# Reshaping a nanobody's interface with a bacterial threonine transporter

The surface this nanobody covers is made of helices and neighboring loops, with acidic side chains scattered among aromatic and aliphatic ones. It belongs to a bacterial threonine transporter, and the sequence used may be just one domain of that protein. Every structure and binding effect below is a prediction, and nothing has been measured.

Target sequence: MTDTITQSSPFNSALETGLRSVAILAEACPDEFDLRRLLYFDYLVVHSSDADGPDSLHPNTPLRNGELLVRRGIIERGLLLFIGRSLVERHARADGIFYAASDGAGPFLECLQSAYSQTLRERAAWALDTFGSLDDDELKSYFDARFERWTREFQAVQQPPELQL

Starting nanobody: QVQLVESGGGLVQAGGSLRLSCAASGRNFEILREGWFRQAPGKERDIVAAISARRGRTYYADSVKGRFTISRDNAKNTVYLQMNSLKPEDTAVYYCNALVRDLESREIDFSWGQGTQVTVSS

Modelled complex:
Amino acid sequence: MTDTITQSSPFNSALETGLRSVAILAEACPDEFDLRRLLYFDYLVVHSSDADGPDSLHPNTPLRNGELLVRRGIIERGLLLFIGRSLVERHARADGIFYAASDGAGPFLECLQSAYSQTLRERAAWALDTFGSLDDDELKSYFDARFERWTREFQAVQQPPELQL
Amino acid sequence: QVQLVESGGGLVQAGGSLRLSCAASGRNFEILREGWFRQAPGKERDIVAAISARRGRTYYADSVKGRFTISRDNAKNTVYLQMNSLKPEDTAVYYCNALVRDLESREIDFSWGQGTQVTVSS
Repeated sequence: MTDTITQSSPFNSALETGLRSVAILAEACPDEFDLRRLLYFDYLVVHSSDADGPDSLHPNTPLRNGELLVRRGIIERGLLLFIGRSLVERHARADGIFYAASDGAGPFLECLQSAYSQTLRERAAWALDTFGSLDDDELKSYFDARFERWTREFQAVQQPPELQL
Repeated sequence: QVQLVESGGGLVQAGGSLRLSCAASGRNFEILREGWFRQAPGKERDIVAAISARRGRTYYADSVKGRFTISRDNAKNTVYLQMNSLKPEDTAVYYCNALVRDLESREIDFSWGQGTQVTVSS
């Protein structure tokens, strides 16, 4: 299964992303994630090889400024789909909005038999086992360092040769 | 700052075994995950195996499953790769890699070793 559905439908992208969010939250149980933390873990699950992990679920693409905002919107729409199916719970807390897997999430995921769904659960387990103990500032620091190094490499490749005198 | 030093590489005949070690040294750090990668001549560096420091969960590339075993000694900050039933295609430079938390700055970054050569003769 590829990274995107061939037609890039917003609903189809939201469904796939929502499924990943269910897998992440089920693995995080009993912990709850806000949307920003889900954004980081969605990236880690899809692009695990960028974090020197197992082979990625999707082809690796450079992460750029602004792409995280687009992905945030897709995750929000995916969460709404699975809240409507009672697989994700939304909890308003004093310090923000948090999401948790419902009791039905684990059994739902176990019923999925495709190679993609099995790999997805393995990647969620790896991501949570590797990065789950990091707080949000530590996660941000990890991502900032990785984007910064990647951005420098990209800019170095595109810099023009020095002017000849 | 963390330094990773690989050892245990060498020349071995096909069907033989080697055990690689990667010792981590430095101050005020925590290792979150370690892995072994390899690079054969003319090829890209590929993951071989990885192990999480917290729960010991392992990953293996398909080409080495059943033959290689990754393990970790937390007391020594050392990760091992036991390589059995070696084949000529396993010939490569093997690199240790670790995701590290600095306990003072709270920064998270990767560290890489210099590599150790493994050569498997037919």

Numbering is sequential along each chain and follows no antibody scheme. Each mutant is built from and compared with the current lead, the best design so far. Swaps are always in the nanobody.

## 1. p.Ser52Asp

Ser52, in CDR2, hydrogen-bonds to the target's Asp129. The swap is computed to be unfavorable. No dependable binding pose emerges, plausibly because it sets one carboxylate against another.

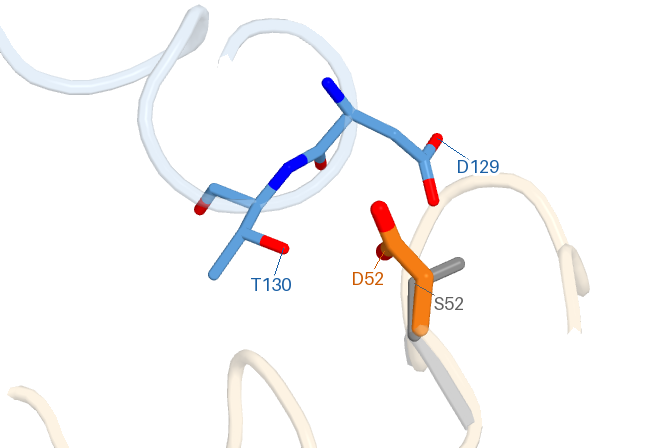
Close-up of p.Ser52Asp near Asp129 and Thr130, with the old side chain in gray, the new one in orange and target residues in blue. Only one of the repeated predictions is pictured each time, with dashes for its possible hydrogen bonds; the description keeps to bonds found in a majority of the models.

## 2. p.Leu32Thr

Leu32, in CDR1, only grazes the target's Thr130 and Leu134. The modelled interface deteriorates, and the mutant cannot be placed reliably. Such faint contacts do not explain the loss, though a short, β-branched residue might support the loop less well.

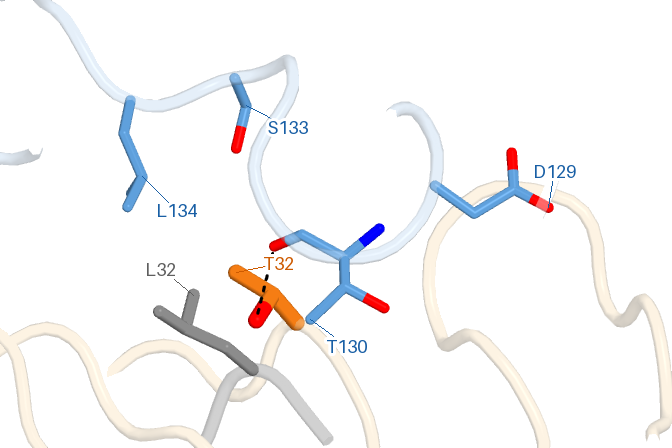
The p.Leu32Thr swap beside the target's Asp129, Thr130, Ser133 and Leu134.

## 3. p.Arg55Lys

Arg55, in CDR2, lies against the target's Asp129 and forms a salt bridge with it. Predicted binding is about the same with lysine, so the lead stays. Lys55 still touches Asp129 but lacks the bridge, which suggests that this ion pair is dispensable.

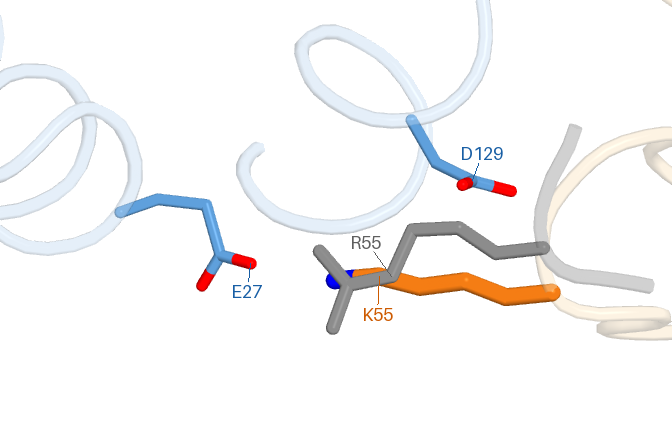
The p.Arg55Lys swap with the target's Glu27 and Asp129.

## 4. p.Arg106Gly

Arg106, in CDR3, forms salt bridges with the target's Asp135 and Glu138 and rests against the latter. Glycine is computed to be unfavorable, leaving the pose uncertain. It probably costs both a well-matched charge and some rigidity in the loop.

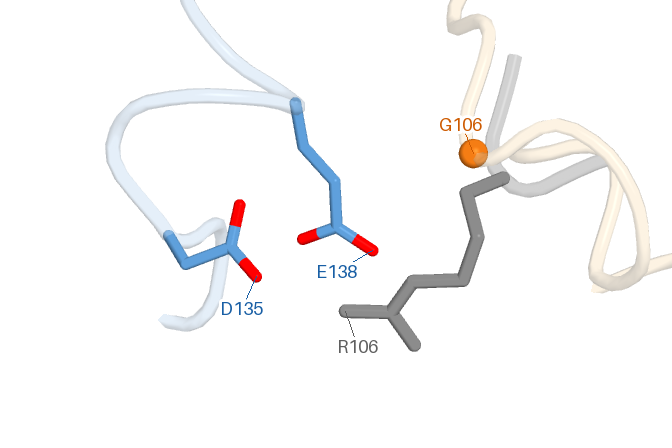
The p.Arg106Gly swap near the target's Asp135 and Glu138.

## 5. p.Tyr59Phe/p.Leu99Phe

Tyr59, in CDR2, touches the target's Pro54, while Leu99, in CDR3, meets its Phe131 and Tyr142. Together the swaps leave the modelled interface about as good as before, and neither is kept.

Phe59 adds a contact with the target's Glu122, and Phe99 adds Thr130 and Leu134. The nanobody's Arg33 shifts from the target's Asp52 toward Trp126, and its Ser52 loses the hydrogen bond to Asp129. Gains and losses may cancel.

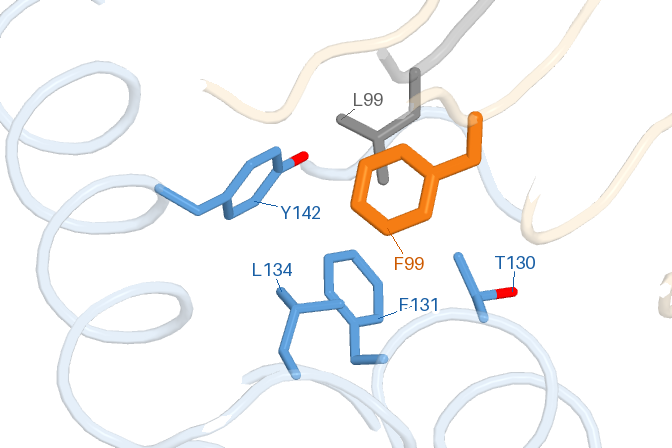
The p.Leu99Phe swap among the target's Thr130, Phe131, Leu134 and Tyr142.

## 6. p.Arg55His

Histidine replaces the arginine that pairs with the target's Asp129. The computed effect is roughly neutral, and the lead is unchanged. His55 hydrogen-bonds to Asp129, while the nanobody's Arg57 gives up a bond to the backbone of the target's Ala125 and forms its own salt bridge with Asp129. One CDR2 arginine seems able to cover for the other.

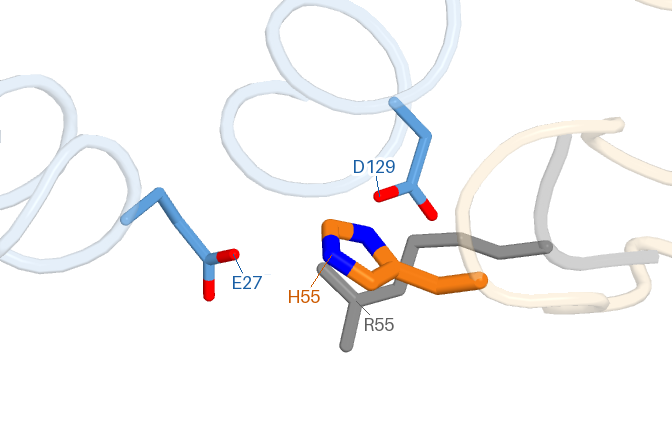
The p.Arg55His swap with the target's Glu27 and Asp129.

## 7. p.Phe110Arg

Phe110, in CDR3, leans on the target's Arg146. The modelled interface deteriorates sharply, and no credible pose remains. A likely cause is repulsion between the new arginine and the target's Arg146 and Arg149.

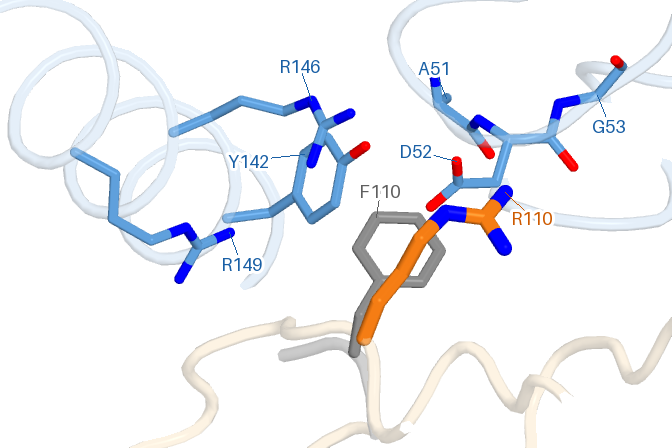
The p.Phe110Arg swap near the target's Ala51, Asp52, Tyr142, Arg146 and Arg149.

## 8. p.Ser52Gly/p.Leu99Thr

The nanobody's Ser52 bonds to the target's Asp129, and its Leu99 sits against Phe131 and Tyr142. Shortening both is computed to be unfavorable. The pose is too uncertain to show new contacts. Losing the serine hydroxyl could matter, but the two swaps cannot be separated here.

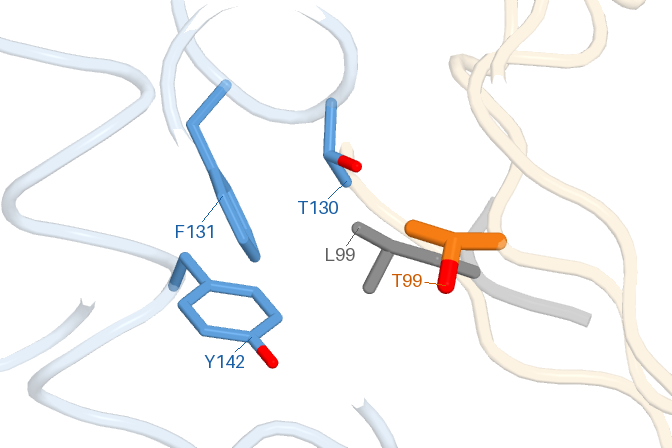
The p.Leu99Thr swap beside the target's Thr130, Phe131 and Tyr142.

## 9. p.Phe110His

A smaller, polar ring replaces the phenyl ring that rests on the target's Arg146. The swap is computed to be strongly unfavorable, with no trustworthy pose. In this lead, histidine may give up nonpolar contact without finding a hydrogen-bond partner.

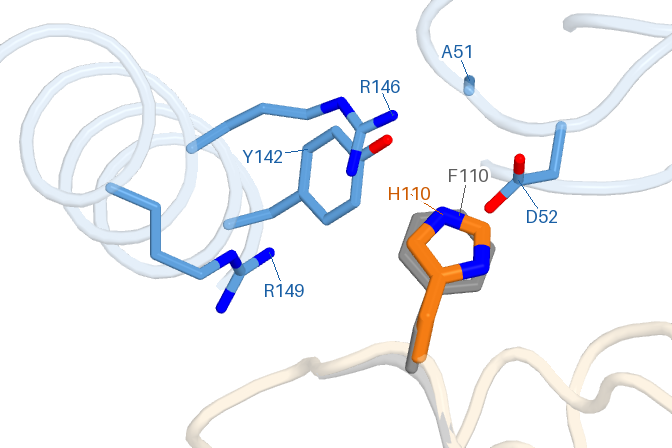
The p.Phe110His swap near the target's Ala51, Asp52, Tyr142, Arg146 and Arg149.

## 10. p.Arg33Met/p.Ile108Val

Arg33, in CDR1, touches the target's Asp52 and Thr130 and hydrogen-bonds to the Asp52 backbone. Ile108, in CDR3, contacts the target's Leu134, Glu138 and Tyr142. The modelled interface improves, and this mutant becomes the current lead.

Met33 settles against the target's Trp126 and Thr130, while Val108 keeps Leu134 and Tyr142 but lets go of Glu138. The nanobody's Tyr59 gains a hydrogen bond to the Trp126 backbone, and its Arg57 loses the one to Ala125. A flexible, nonpolar methionine may suit the tryptophan's surroundings, but neither swap can be credited alone.

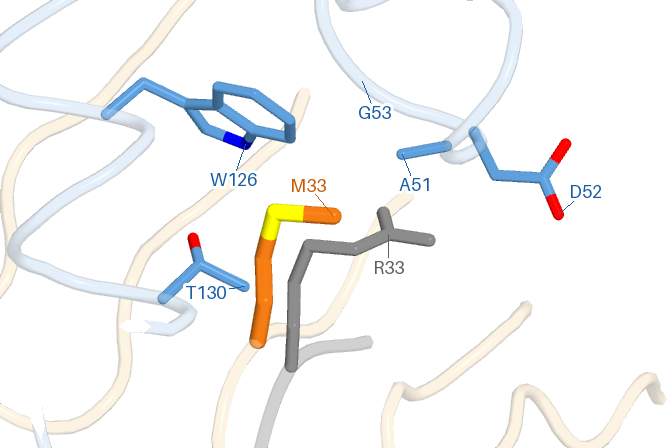
The p.Arg33Met swap with the target's Ala51, Asp52, Gly53, Trp126 and Thr130.

## 11. p.Leu99Arg

Leu99 still contacts the target's Phe131 and Tyr142. With arginine there, the modelled interface deteriorates badly and the nanobody has no well-defined position. This largely nonpolar site probably cannot accommodate a long, charged side chain.

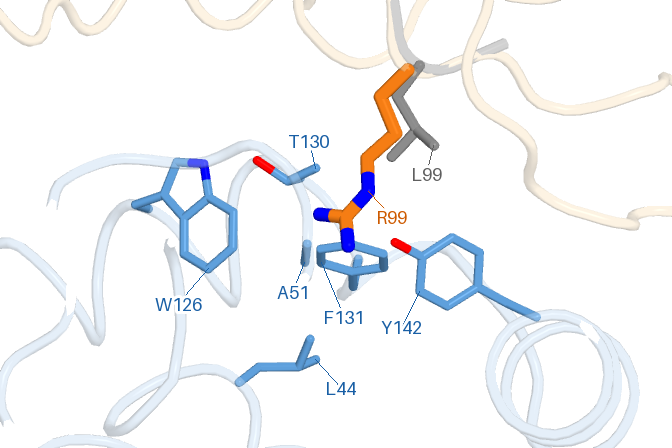
The p.Leu99Arg swap amid the target's Leu44, Ala51, Trp126, Thr130, Phe131 and Tyr142.

## 12. p.Arg55Ile/p.Val108Pro

In the current lead, Arg55 forms salt bridges with both Glu27 and Asp129 of the target, and Val108 touches its Leu134 and Tyr142. The pair is computed to be highly unfavorable, and no reliable pose is found. Isoleucine offers the carboxylates no polar partner, and proline may distort CDR3. Either or both could be responsible.

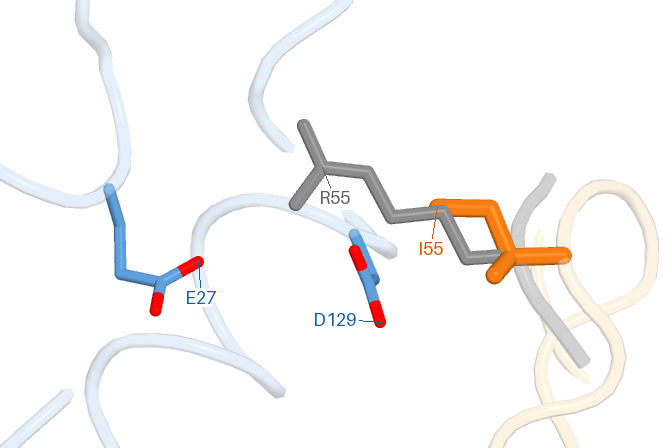
The p.Arg55Ile swap near the target's Glu27 and Asp129.

## 13. p.Arg55Lys

Lysine is tried again, now replacing an arginine that bridges the target's Glu27 and Asp129. Predicted binding hardly changes, and the lead keeps Arg55. Lys55 retains only simple contact with Asp129, so even the two bridges appear expendable, perhaps because the nanobody's Arg57 serves the same acids.

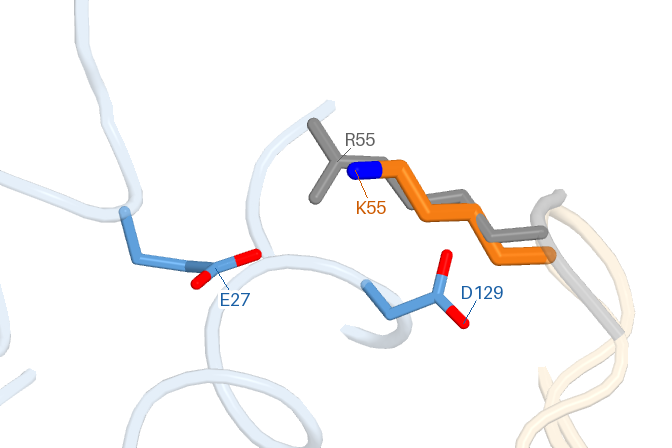
The p.Arg55Lys swap beside the target's Glu27 and Asp129.

## 14. p.Ser52Ala/p.Arg57Lys

The nanobody's Ser52 touches and hydrogen-bonds to the target's Asp129. Its CDR2 neighbor Arg57 forms salt bridges with Glu27 and Asp129 and lies on Ala125. A large deterioration of the modelled interface follows, leaving the pose unresolved. Alanine has no hydroxyl and lysine is less able to span two carboxylates, so the network around Asp129 may weaken at two points at once.

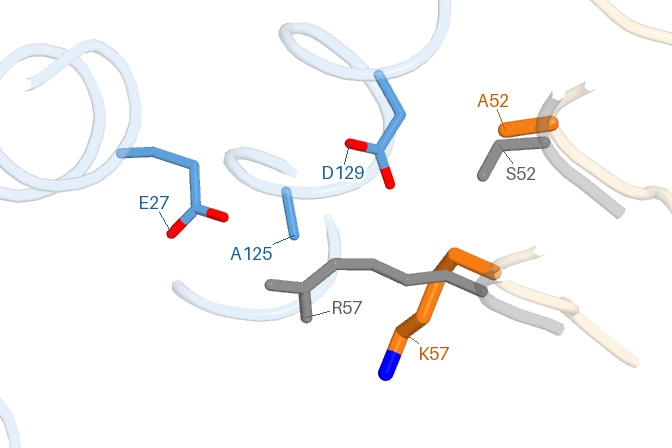
The p.Ser52Ala/p.Arg57Lys swaps with the target's Glu27, Ala125 and Asp129.

## 15. p.Phe110His

This swap returns in a lead carrying Met33 and Val108, where Phe110 touches the target's Ala51 and Asp52 as well as Arg146. This time it is computed to be favorable, and His110 joins the current lead.

The new ring hydrogen-bonds to the target's Tyr142 and Ala51 backbone, and contacts Asp52, Tyr142 and Arg146. The contrast with mutant 9 suggests that the intervening swaps bring polar partners within its reach. A swap's predicted effect can thus reverse with its background.

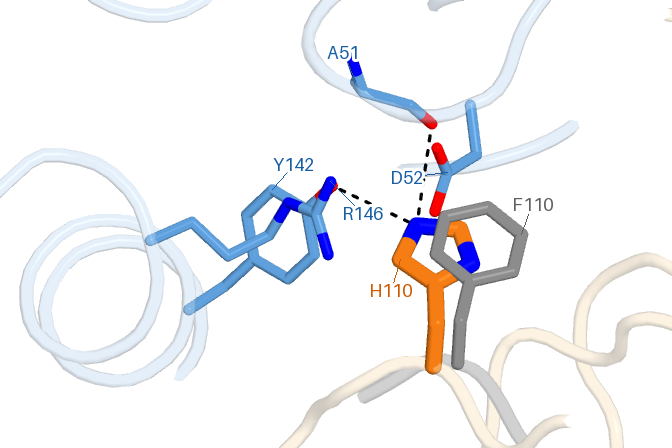
The p.Phe110His swap among the target's Ala51, Asp52, Tyr142 and Arg146.

## 16. p.Leu32Met

Leu32 brushes the target's Asp129, Thr130, Ser133 and Leu134. The modelled interface is essentially unchanged, and leucine stays. Met32 makes the same faint contacts. Set beside the threonine result, this hints that the position prefers a longer nonpolar side chain, perhaps for the loop's own structure.

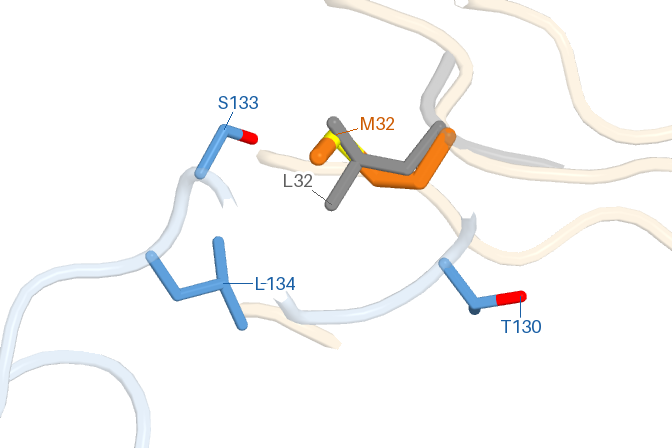
The p.Leu32Met swap near the target's Thr130, Ser133 and Leu134.

## 17. p.Leu99Thr

Threonine, earlier paired with p.Ser52Gly, now comes alone, replacing the leucine that meets the target's Phe131 and Tyr142. The modelled interface improves, and the swap is kept.

Thr99 touches only the target's Thr130. The nanobody's Asn97 gains a hydrogen bond to the target's Asp52, and Tyr59 gains one to the Ala125 backbone plus a contact with Glu122, while His110 loses its bond to Ala51. A smaller residue may let its neighbors settle better. The loss in mutant 8 could therefore reflect the glycine or the earlier background.

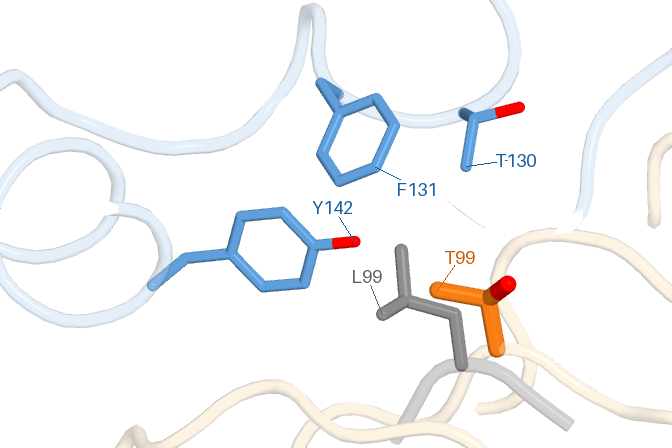
The p.Leu99Thr swap with the target's Thr130, Phe131 and Tyr142.

## The resulting design

Mutant 17 is the best overall, carrying p.Arg33Met/p.Leu99Thr/p.Ile108Val/p.Phe110His. It is computed to be far more favorable than the starting nanobody, and its interface is predicted with confidence.

Final nanobody: QVQLVESGGGLVQAGGSLRLSCAASGRNFEILMEGWFRQAPGKERDIVAAISARRGRTYYADSVKGRFTISRDNAKNTVYLQMNSLKPEDTAVYYCNATVRDLESREVDHSWGQGTQVTVSS

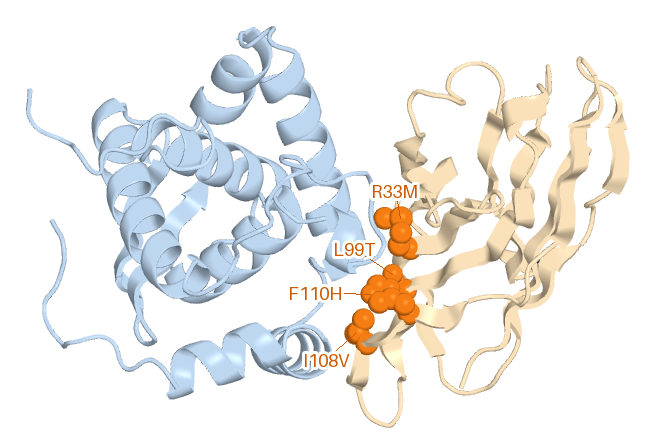
The whole final complex, with the target in pale blue, the nanobody in pale orange and the side chains that differ from the start as orange spheres.

## What this target wants from a binder

The predictions favor positive charge and hydrogen-bond donors facing the target's acids. In CDR2, Ser52, Arg55, Arg57 and Tyr59 gather around the target's Asp129, with both arginines also reaching Glu27. Position 55 tolerates lysine or histidine, whereas every mutant that replaces Ser52 fares worse, though two of them carry a second swap. In CDR3, Arg101 and Arg106 pair with the target's Glu138, and Asp109 with its Arg146.

Between these charged patches, the models favor uncharged side chains of modest size: Met33 on the target's Trp126 and Thr130, Val108 on Leu134 and Tyr142, and Thr99 on Thr130. The target's Asp52 is met by the nanobody's Phe37, Asn97 and His110. That histidine also bonds to Tyr142, but is favored only once Met33 and Val108 are present.

The predictions argue against an acid at nanobody position 52, arginine at 99 or 110, glycine at 106 and threonine at 32. They also disfavor Ile55 combined with Pro108, and Ala52 combined with Lys57. Overall, they favor matching each local charge and judging every swap in the design that will carry it.